# Minibinder design against a DUF952 domain-containing protein

The target was a DUF952 domain-containing protein from Ignavibacteriota.

Target sequence: MIYHIIHKSDWVNTFGKEFYEPSSIVKEGFIHCSPAEKILDSCNNFFKHETGLLILCIDESKVRAEIKWEDLYDTGFNFPHIYGKLNKDAVIKTAEIGTDVNGEFVLPEDIFI

Starting binder sequence: QSDAARLLFELARENFDDFSKDQMIKFFEAFFLFILEESDIPVDTEEQLARFEKGFMKMPLDQVRNNLKEALDLAESIEKSAERRKKAR

Predicted complex (target, then binder):
């Protein structure tokens, strides 16, 4: 299972479409994803102070595009990157994510099932 | 906040496999009205409704059904967030 952070409005804009096609495909060549142990860090590092977020729970075996586990930014950790548009039937679950009173993101219950 | 929308989402969950494509499209129309009334999600309702109907009419039924699952999950998340905001105030 791999995880992608998206704004709710961007997710709603995919309804009626077969694929999710974020601008990162054109700008960087892939969709940014995180493993379970890094998704909270990704929220806090890249989406600080943002609201209206979802986490997409993606079944890797259903993704039609190539997935590369890479450390392109020299973090010491390999992250999953989807090289192409995401077929939406690979998304098996979505979950809303919000922050606590200190502005730190809190993972929703049962996200890792 | 509409009790009718909550009832519609429960009916969709219970009858999920039995919905025709036309019934699923009507659910999405109700779903977007629910988003507009119950959430902070910025949607252009008229443009989105026209696009969704056109897109869904061209999709295979199994892909429309997957979109319905995604919408039901989002609706549940929105309901939980709305309940938390009311209790926090």
């Amino acid at each position: 299972m791999i995880y992608h952070i998206i704004h709710k409005s961007d997710w709603v804009n995919t309804f009626g479409k077969e694929f999710y096609e974020p601008s990162s495909i054109v700008k960087e060549g892939f969709i940014h994803c995180s493993p379970a142990e890094k998704i909270l860090d990704s929220c806090n590092n890249f989406f600080k102070h943002e609201t209206g977020l979802l986490i997409l729970c993606i079944d890797e075996s259903k993704v039609r595009a190539e997935i590369k586990w890479e450390d392109l930014y020299d973090t010491g950790f390999n992250f999953p990157h989807i090289y192409g548009k995401l077929n939406k039937d690979a998304v098996i679950k979505t979950a809303e994510i919000g922050t606590d009173v200190n502005g730190e993101f809190v993972l929703p219950e049962d996200i890792f099932i | 906040q509409s009790d009718a929308a909550r009832l519609l989402f429960e009916l969709a969950r219970e009858n999920f496999d039995d919905f025709s494509k036309d019934q699923m499209i009507k659910f999405f129309e109700a779903f977007f009205l629910f988003i507009l009334e119950e959430s902070d999600i910025p949607v252009d309702t008229e443009e989105q409704l026209a696009r969704f109907e056109k897109g869904f009419m061209k999709m295979p039924l199994d892909q429309v059904r997957n979109n319905l699952k995604e919408a039901l999950d989002l609706a549940e998340s929105i309901e939980k967030s709305a309940e938390r905001r009311k209790k926090a105030r």

All structures and binding outcomes described here were computed, not measured.

## Around target Phe15 and its neighbours

Round 1 made p.Gln63Glu and p.Leu74Phe in the starting binder, and the variant was predicted to bind worse. Binder Gln63 had rested against target Glu18, and binder Leu74 against target Leu54. The variant could not be placed reliably on the target, so its contacts were unknown. Repulsion between glutamates or crowding by the larger ring could have been responsible.

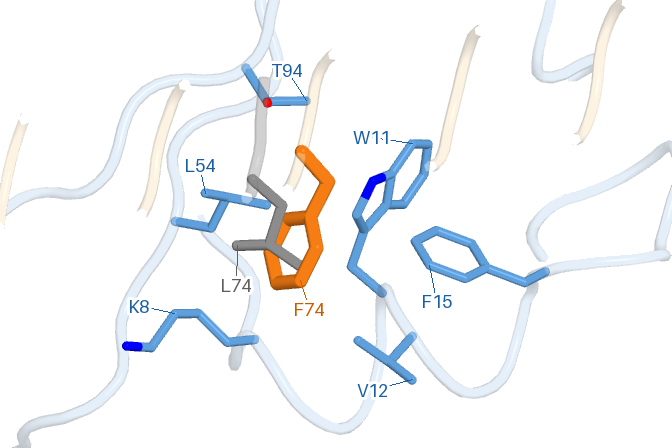
The p.Leu74Phe edit, with the old side chain in gray, the new one in orange and target residues, including Trp11, Phe15 and Leu54, in blue. Each close-up shows one of several predicted models, with close polar atoms joined by dashes; the text follows the consensus of the predictions, so the two can differ.

In round 2, p.Phe31Glu and p.Met59Gln were predicted to diminish binding. Binder Phe31 had made no consistent contact, while binder Met59 had lain along the target loop at Gly16 and Lys17. No dependable complex emerged. Both edits replaced nonpolar side chains with polar ones, which may have loosened packing against that loop or within the binder.

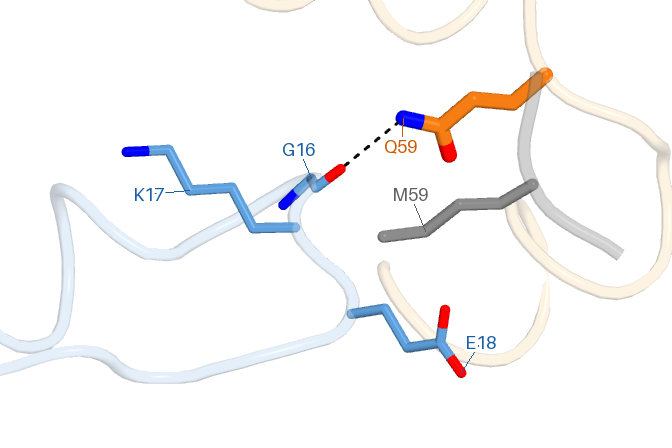
The p.Met59Gln edit beside target Gly16, Lys17 and Glu18.

Round 3 combined p.Gln48Glu with p.Ala71Arg, giving a design predicted to bind far worse. Binder Gln48 had hydrogen-bonded to target Asn13, and the small binder Ala71 had sat against target Phe15. The new binding mode was uncertain, but a long, charged arginine probably fitted poorly where a methyl group had met the ring.

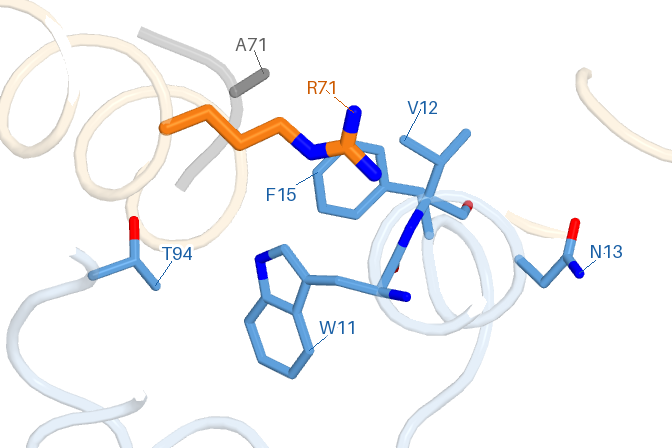
The p.Ala71Arg edit, overlaid on the parent's pose, near target Trp11, Val12 and Phe15.

The round 4 edits, p.Phe56Tyr and p.Asn67Glu, were predicted to diminish binding, so the starting design remained the parent sequence. Binder Phe56 had touched target Phe15 and Gly16, and binder Asn67 had hydrogen-bonded to target Lys88 and the Gly16 backbone. The variant's contacts could not be established. Glutamate lacks asparagine's ability to donate a side-chain hydrogen bond, a possible cost alongside the added tyrosine hydroxyl.

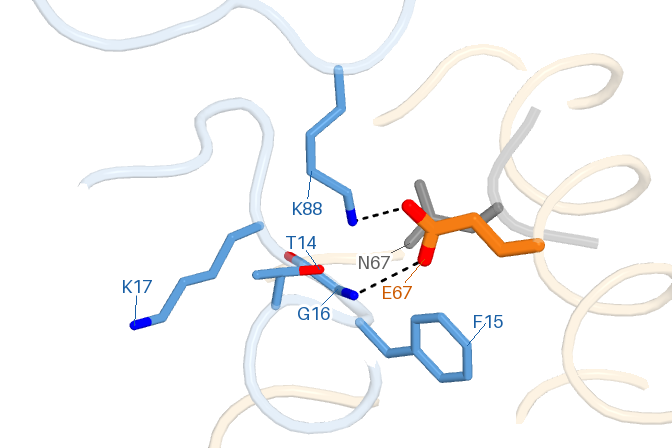
The p.Asn67Glu edit with target Phe15, Gly16, Lys17 and Lys88.

## Binder helix 4 near target Lys88 and Asp89

Round 5 introduced p.Ile35Leu and p.Glu70Gln, which were predicted to boost binding greatly. Binder Leu35 reached target Val12, whereas isoleucine had made no lasting contact. Binder Gln70 stayed against target Trp11 and Phe15, but exchanged glutamate's salt bridge to target Lys88 for packing on that residue and hydrogen bonds to the Lys88 and Val91 backbone. Binder Gln63 and Asn66 also gained contacts with target Asp89. A neutral amide, able to donate as well as accept hydrogen bonds, plausibly suited this site, although neither edit was tested alone. Both entered the parent sequence.

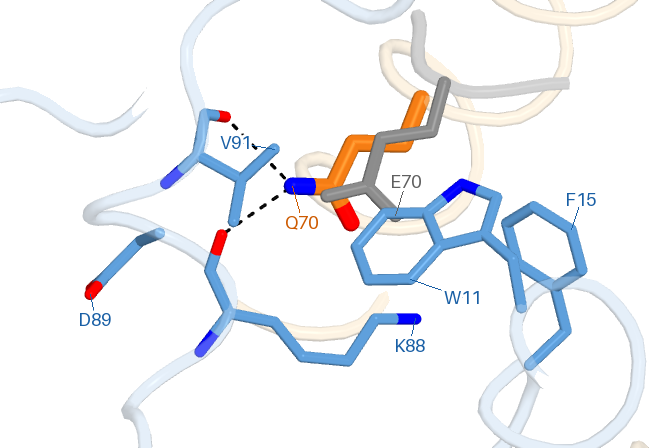
The p.Glu70Gln edit among target Trp11, Phe15, Lys88, Asp89 and Val91.

With p.Asn66Lys and p.Ala71Lys, the round 6 variant was predicted to bind far worse than the new parent sequence. Binder Asn66 had leaned on target Asp89, and binder Ala71 on target Phe15. No trustworthy arrangement was found. As with arginine earlier, a long cation at position 71 may have crowded the target's ring.

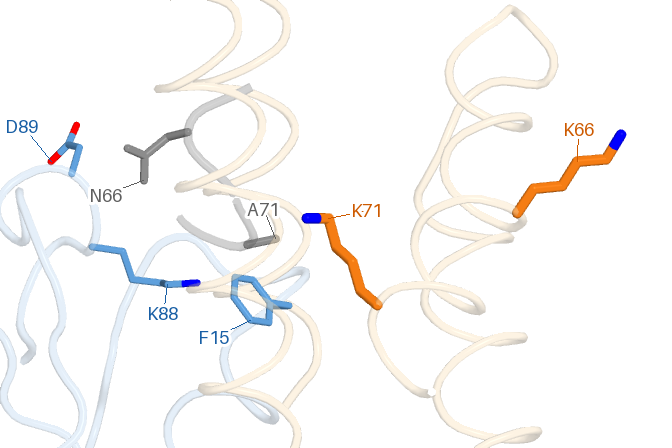
The p.Asn66Lys and p.Ala71Lys edits, overlaid on the parent's pose, with target Phe15, Lys88 and Asp89.

Round 7 tried p.Phe56Leu and p.Asn67Gln, and predicted binding was about the same. Binder Phe56 had only grazed target Gly16, and leucine made no regular contact. Binder Gln67 preserved asparagine's packing on target Phe15 and its hydrogen bonds to the Gly16 and Lys17 backbone, while also touching target Lys88. This suggested that the amide mattered more than side-chain length. Neither edit was kept.

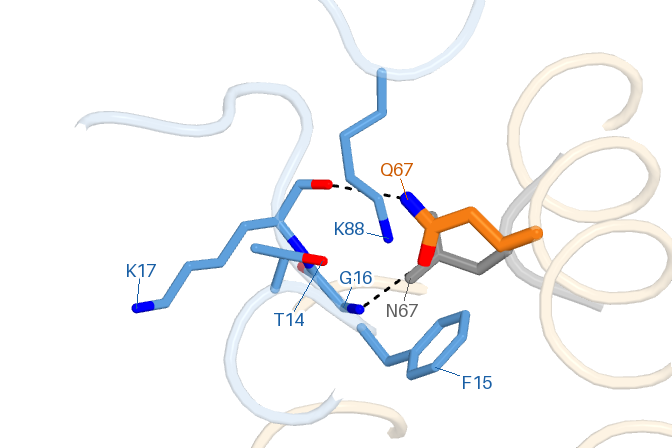
The p.Asn67Gln edit near target Phe15, Gly16, Lys17 and Lys88.

In round 8, p.Ile41Val and p.Asn67Pro were predicted to diminish binding sharply. Binder Ile41, in a loop, had covered target Lys8, Ser9 and Val12, and binder Asn67 had bonded to the target's backbone. The variant's placement was unresolved. Proline removed the side-chain amide and may have distorted helix 4, while valine offered less packing surface.

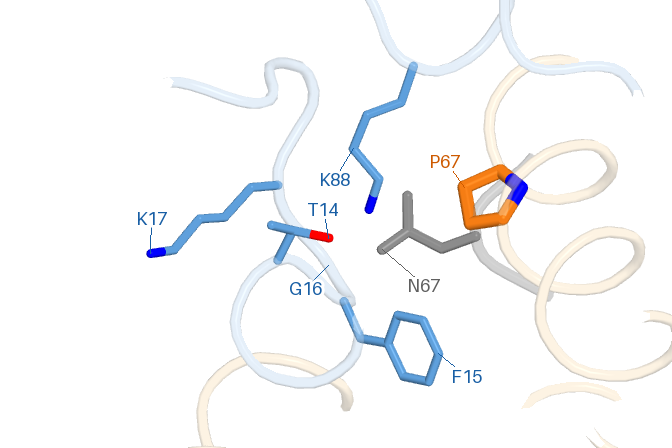
The p.Asn67Pro edit beside target Phe15, Gly16, Lys17 and Lys88.

## Binder helices 2 and 3 and the interface rim

Round 9 paired the reversion p.Leu35Ile with p.Glu47Ala, and the design was predicted to bind better. Binder Leu35 had packed against target Val12, whereas Ile35 only brushed Val12 and Phe15. Binder position 47 had no stable contact before or after. Elsewhere, binder Asn67 regained its hydrogen bond to target Lys88, but other contacts were lost, and the balance did not clearly explain the gain. Both edits were carried forward, so Leu35 had proved dispensable.

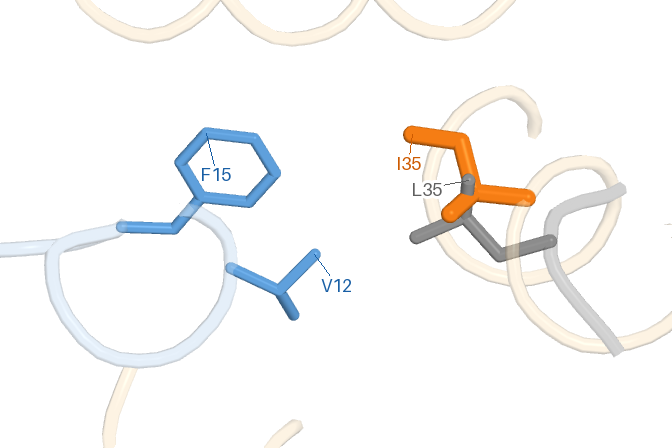
The p.Leu35Ile edit next to target Val12 and Phe15.

The edits of round 10, p.Asp73Glu and p.Ser81His, left predicted binding essentially unchanged. Binder Asp73 had scarcely reached target Thr94, while the longer glutamate lay against Lys93 and Thr94 and hydrogen-bonded to the latter. Binder His81 kept serine's hydrogen bond to target Glu96 and added packing. These extra contacts brought no evident benefit, and the parent sequence stood.

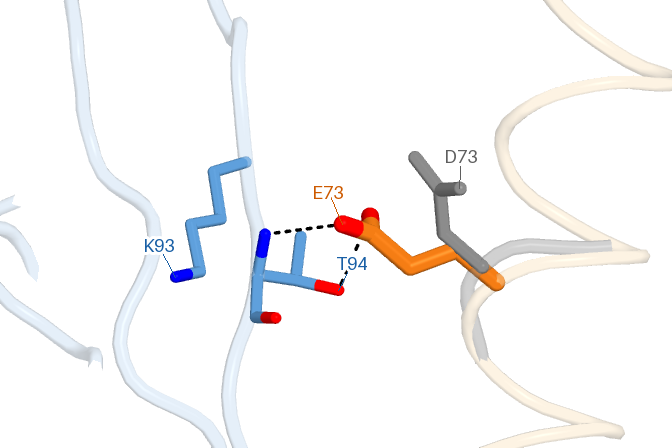
The p.Asp73Glu edit with target Lys93 and Thr94.

Round 11 made p.Arg51Leu and p.Met59Tyr, and the variant was predicted to bind worse. Binder Arg51 had hydrogen-bonded to the backbone of target Asn13 and Phe15, which a leucine side chain could not do. Binder Tyr59 bonded to the target Gly16 backbone but gave up methionine's packing along Gly16, Lys17 and Glu18. These losses apparently outweighed any relief from removing a positive charge near target Lys17, and the edits were dropped.

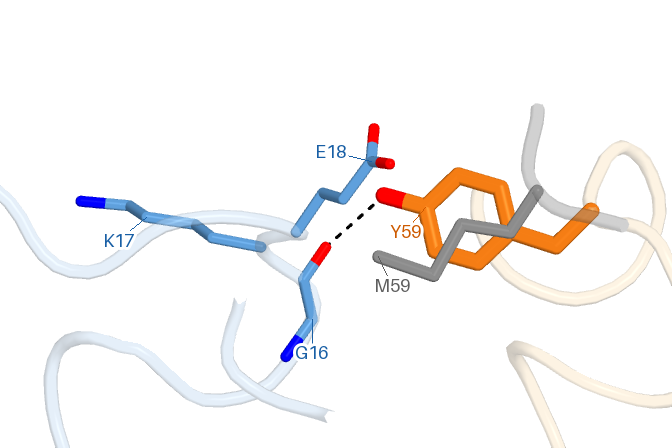
The p.Met59Tyr edit beside target Gly16, Lys17 and Glu18.

In round 12, p.Phe28Ile and p.Ile35Asn were predicted to diminish binding severely and were not retained. Binder Phe28 had packed against target Phe15, which isoleucine hardly reached. Binder Asn35 lost the light contact of Ile35 with target Val12 and Phe15. Removing a ring and adding a polar group probably weakened the nonpolar face of helix 2.

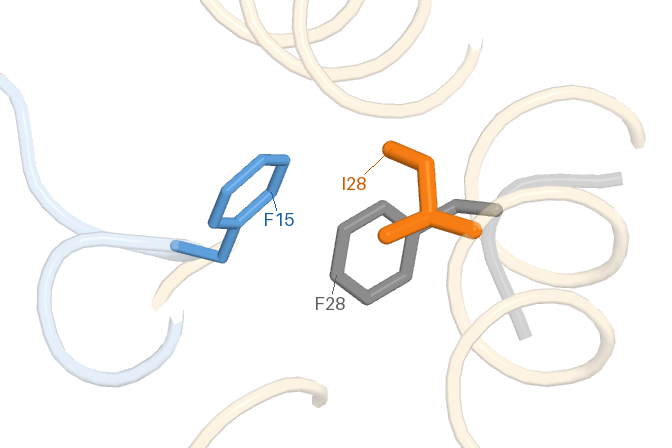
The p.Phe28Ile edit and target Phe15.

Round 13 brought p.Phe52Ile and p.Ala82Val, which were predicted to boost binding and joined the parent sequence. Binder Ile52 kept the contact with target Phe15 and added Gly16, while binder position 82 still made no consistent contact. Binder Phe32 gained packing on target Phe15, and binder Ile41 on target Val12, although binder Gln48 lost its hydrogen bond to target Asn13. The smaller residue at position 52 may have let its neighbours settle closer, but the two edits were not separated.

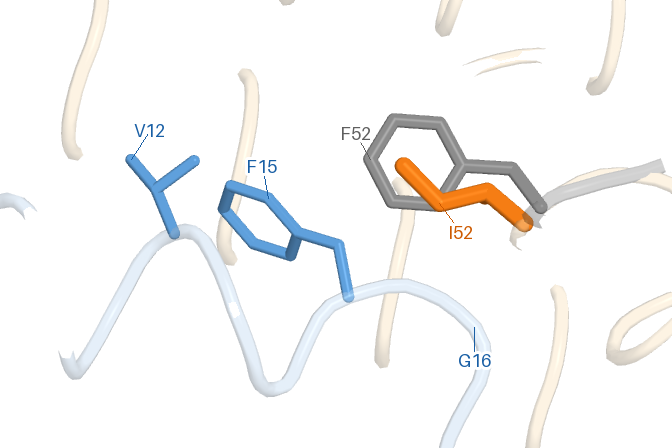
The p.Phe52Ile edit with target Val12, Phe15 and Gly16.

## Target Glu96, Gly16 and the nonpolar patch

After p.Glu14Lys and p.Ser81His in round 14, the design was predicted to bind about as well as the parent sequence, which was retained. Binder position 14, in helix 1, did not steadily engage the target with either charge. Binder His81 only skimmed target Glu96, where serine had formed a hydrogen bond, suggesting that this bond contributed little.

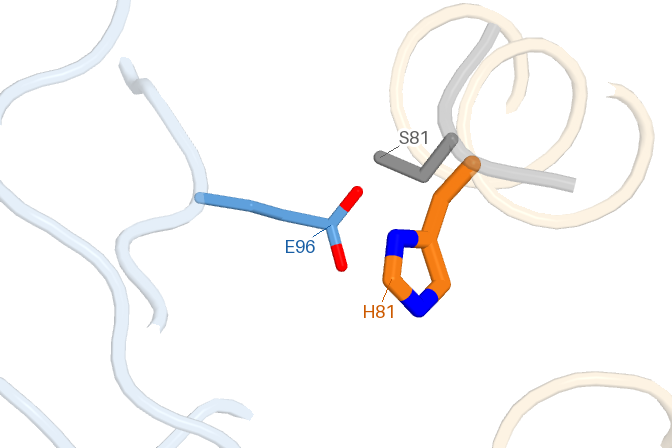
The p.Ser81His edit next to target Glu96.

Round 15 tested p.Gly55Asn and p.Asp73Glu, with no appreciable change in predicted binding. Binder Asn55 touched target Gly16 and hydrogen-bonded to its backbone, where glycine had made only faint contact. Binder Glu73 again reached target Lys93 and Thr94, but binder Gln70 lost its bond to the target Val91 backbone. The gains may have been minor or offset by that loss, and neither edit was adopted.

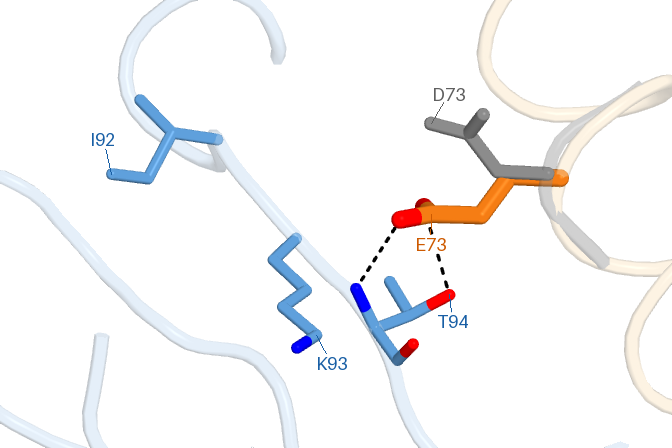
The p.Asp73Glu edit near target Ile92, Lys93 and Thr94.

The round 16 variant carried p.Gly55Phe and p.Ile78Gly and was predicted to bind far worse. Binder Gly55 had lain just within reach of target Gly16, and the backbone of binder Ile78 had hydrogen-bonded to target Glu96. Without a reliable complex, the cause remained open. A bulky ring may have obstructed the target loop, or glycine may have destabilized helix 4.

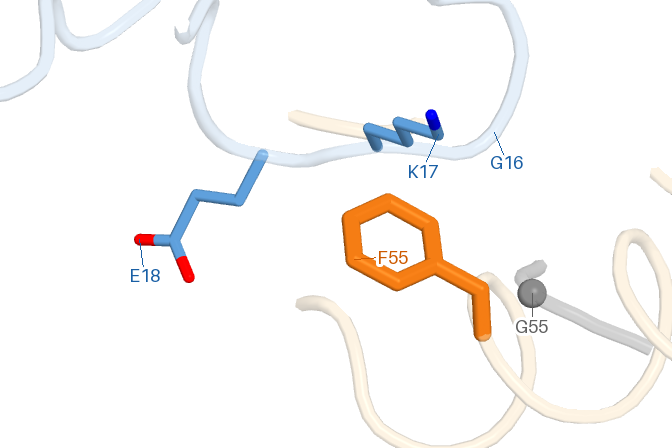
The p.Gly55Phe edit beside target Gly16, Lys17 and Glu18.

In round 17, p.Phe28Tyr and p.Leu36Met were predicted to diminish binding greatly. Binder Tyr28 still met target Phe15, and binder Met36 engaged target Val12 more fully than leucine had, while binder Ile41 lost its own contact with Val12. These modest shifts did not explain so large a drop, although burying a hydroxyl among nonpolar residues was one possible cost.

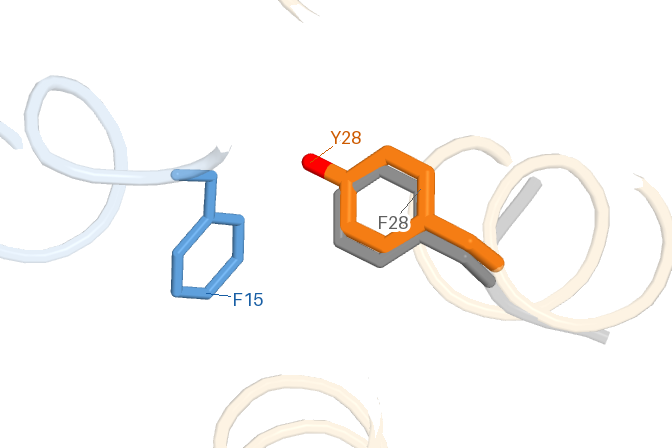
The p.Phe28Tyr edit and target Phe15.

Round 18 applied p.Gln70Asn and p.Leu74Asn to the same parent sequence, and the result was predicted to bind far worse. Binder Gln70 had touched target Trp11 and bonded to the Lys88 and Val91 backbone, while binder Leu74 had rested on target Leu54. No convincing binding mode was obtained. The shorter amide at position 70 may have fallen short of its partners, and asparagine at 74 was probably a poor match for a leucine surface.

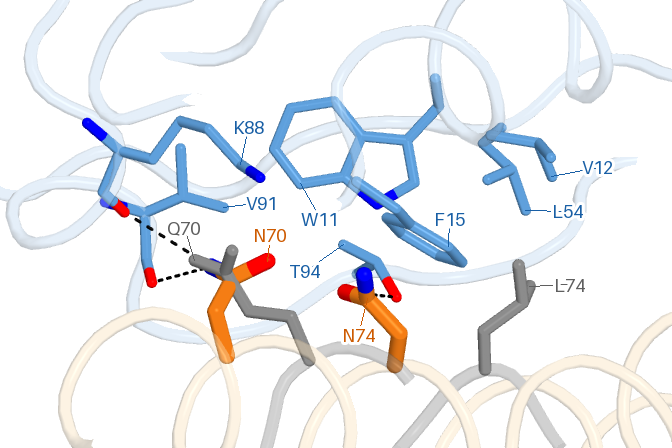
The p.Gln70Asn and p.Leu74Asn edits among target Trp11, Phe15, Leu54, Lys88 and Val91.

## The interface as a whole

The best design came from round 13 and was predicted to bind far better than the start. It carried p.Glu47Ala, p.Phe52Ile, p.Glu70Gln and p.Ala82Val, with position 35 back at isoleucine.

Final binder sequence: QSDAARLLFELARENFDDFSKDQMIKFFEAFFLFILEESDIPVDTEAQLARIEKGFMKMPLDQVRNNLKQALDLAESIEKSVERRKKAR

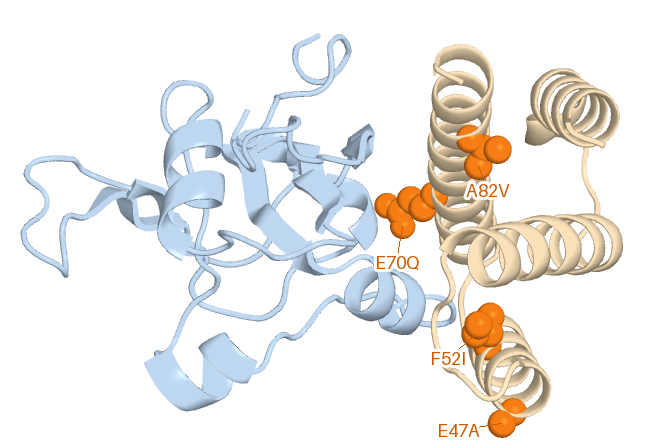
The whole final complex, with the target in pale blue, the binder in pale orange and side chains that differ from the start as orange spheres.

The predictions favored a nonpolar surface around target Val12, Phe15 and Gly16, supplied by binder Phe28, Phe32, Ile41, Ile52 and a small Ala71. Binder Met59 extended it along the target loop, and binder Leu74 covered target Leu54. They also favored side chains able to donate hydrogen bonds to the target's backbone: arginine at binder position 51, asparagine or glutamine at 67, and glutamine at 70. Extra contacts from binder positions 73 and 81 to target Lys93, Thr94 and Glu96 offered no clear advantage.

Because edits came in pairs, the cautions for individual binder positions remained inferences. The predictions favored avoiding long cations at 71, glutamate or proline at 67, isoleucine or tyrosine at 28, glutamine or tyrosine at 59, a shorter amide at 70, and an aromatic or polar replacement for Leu74.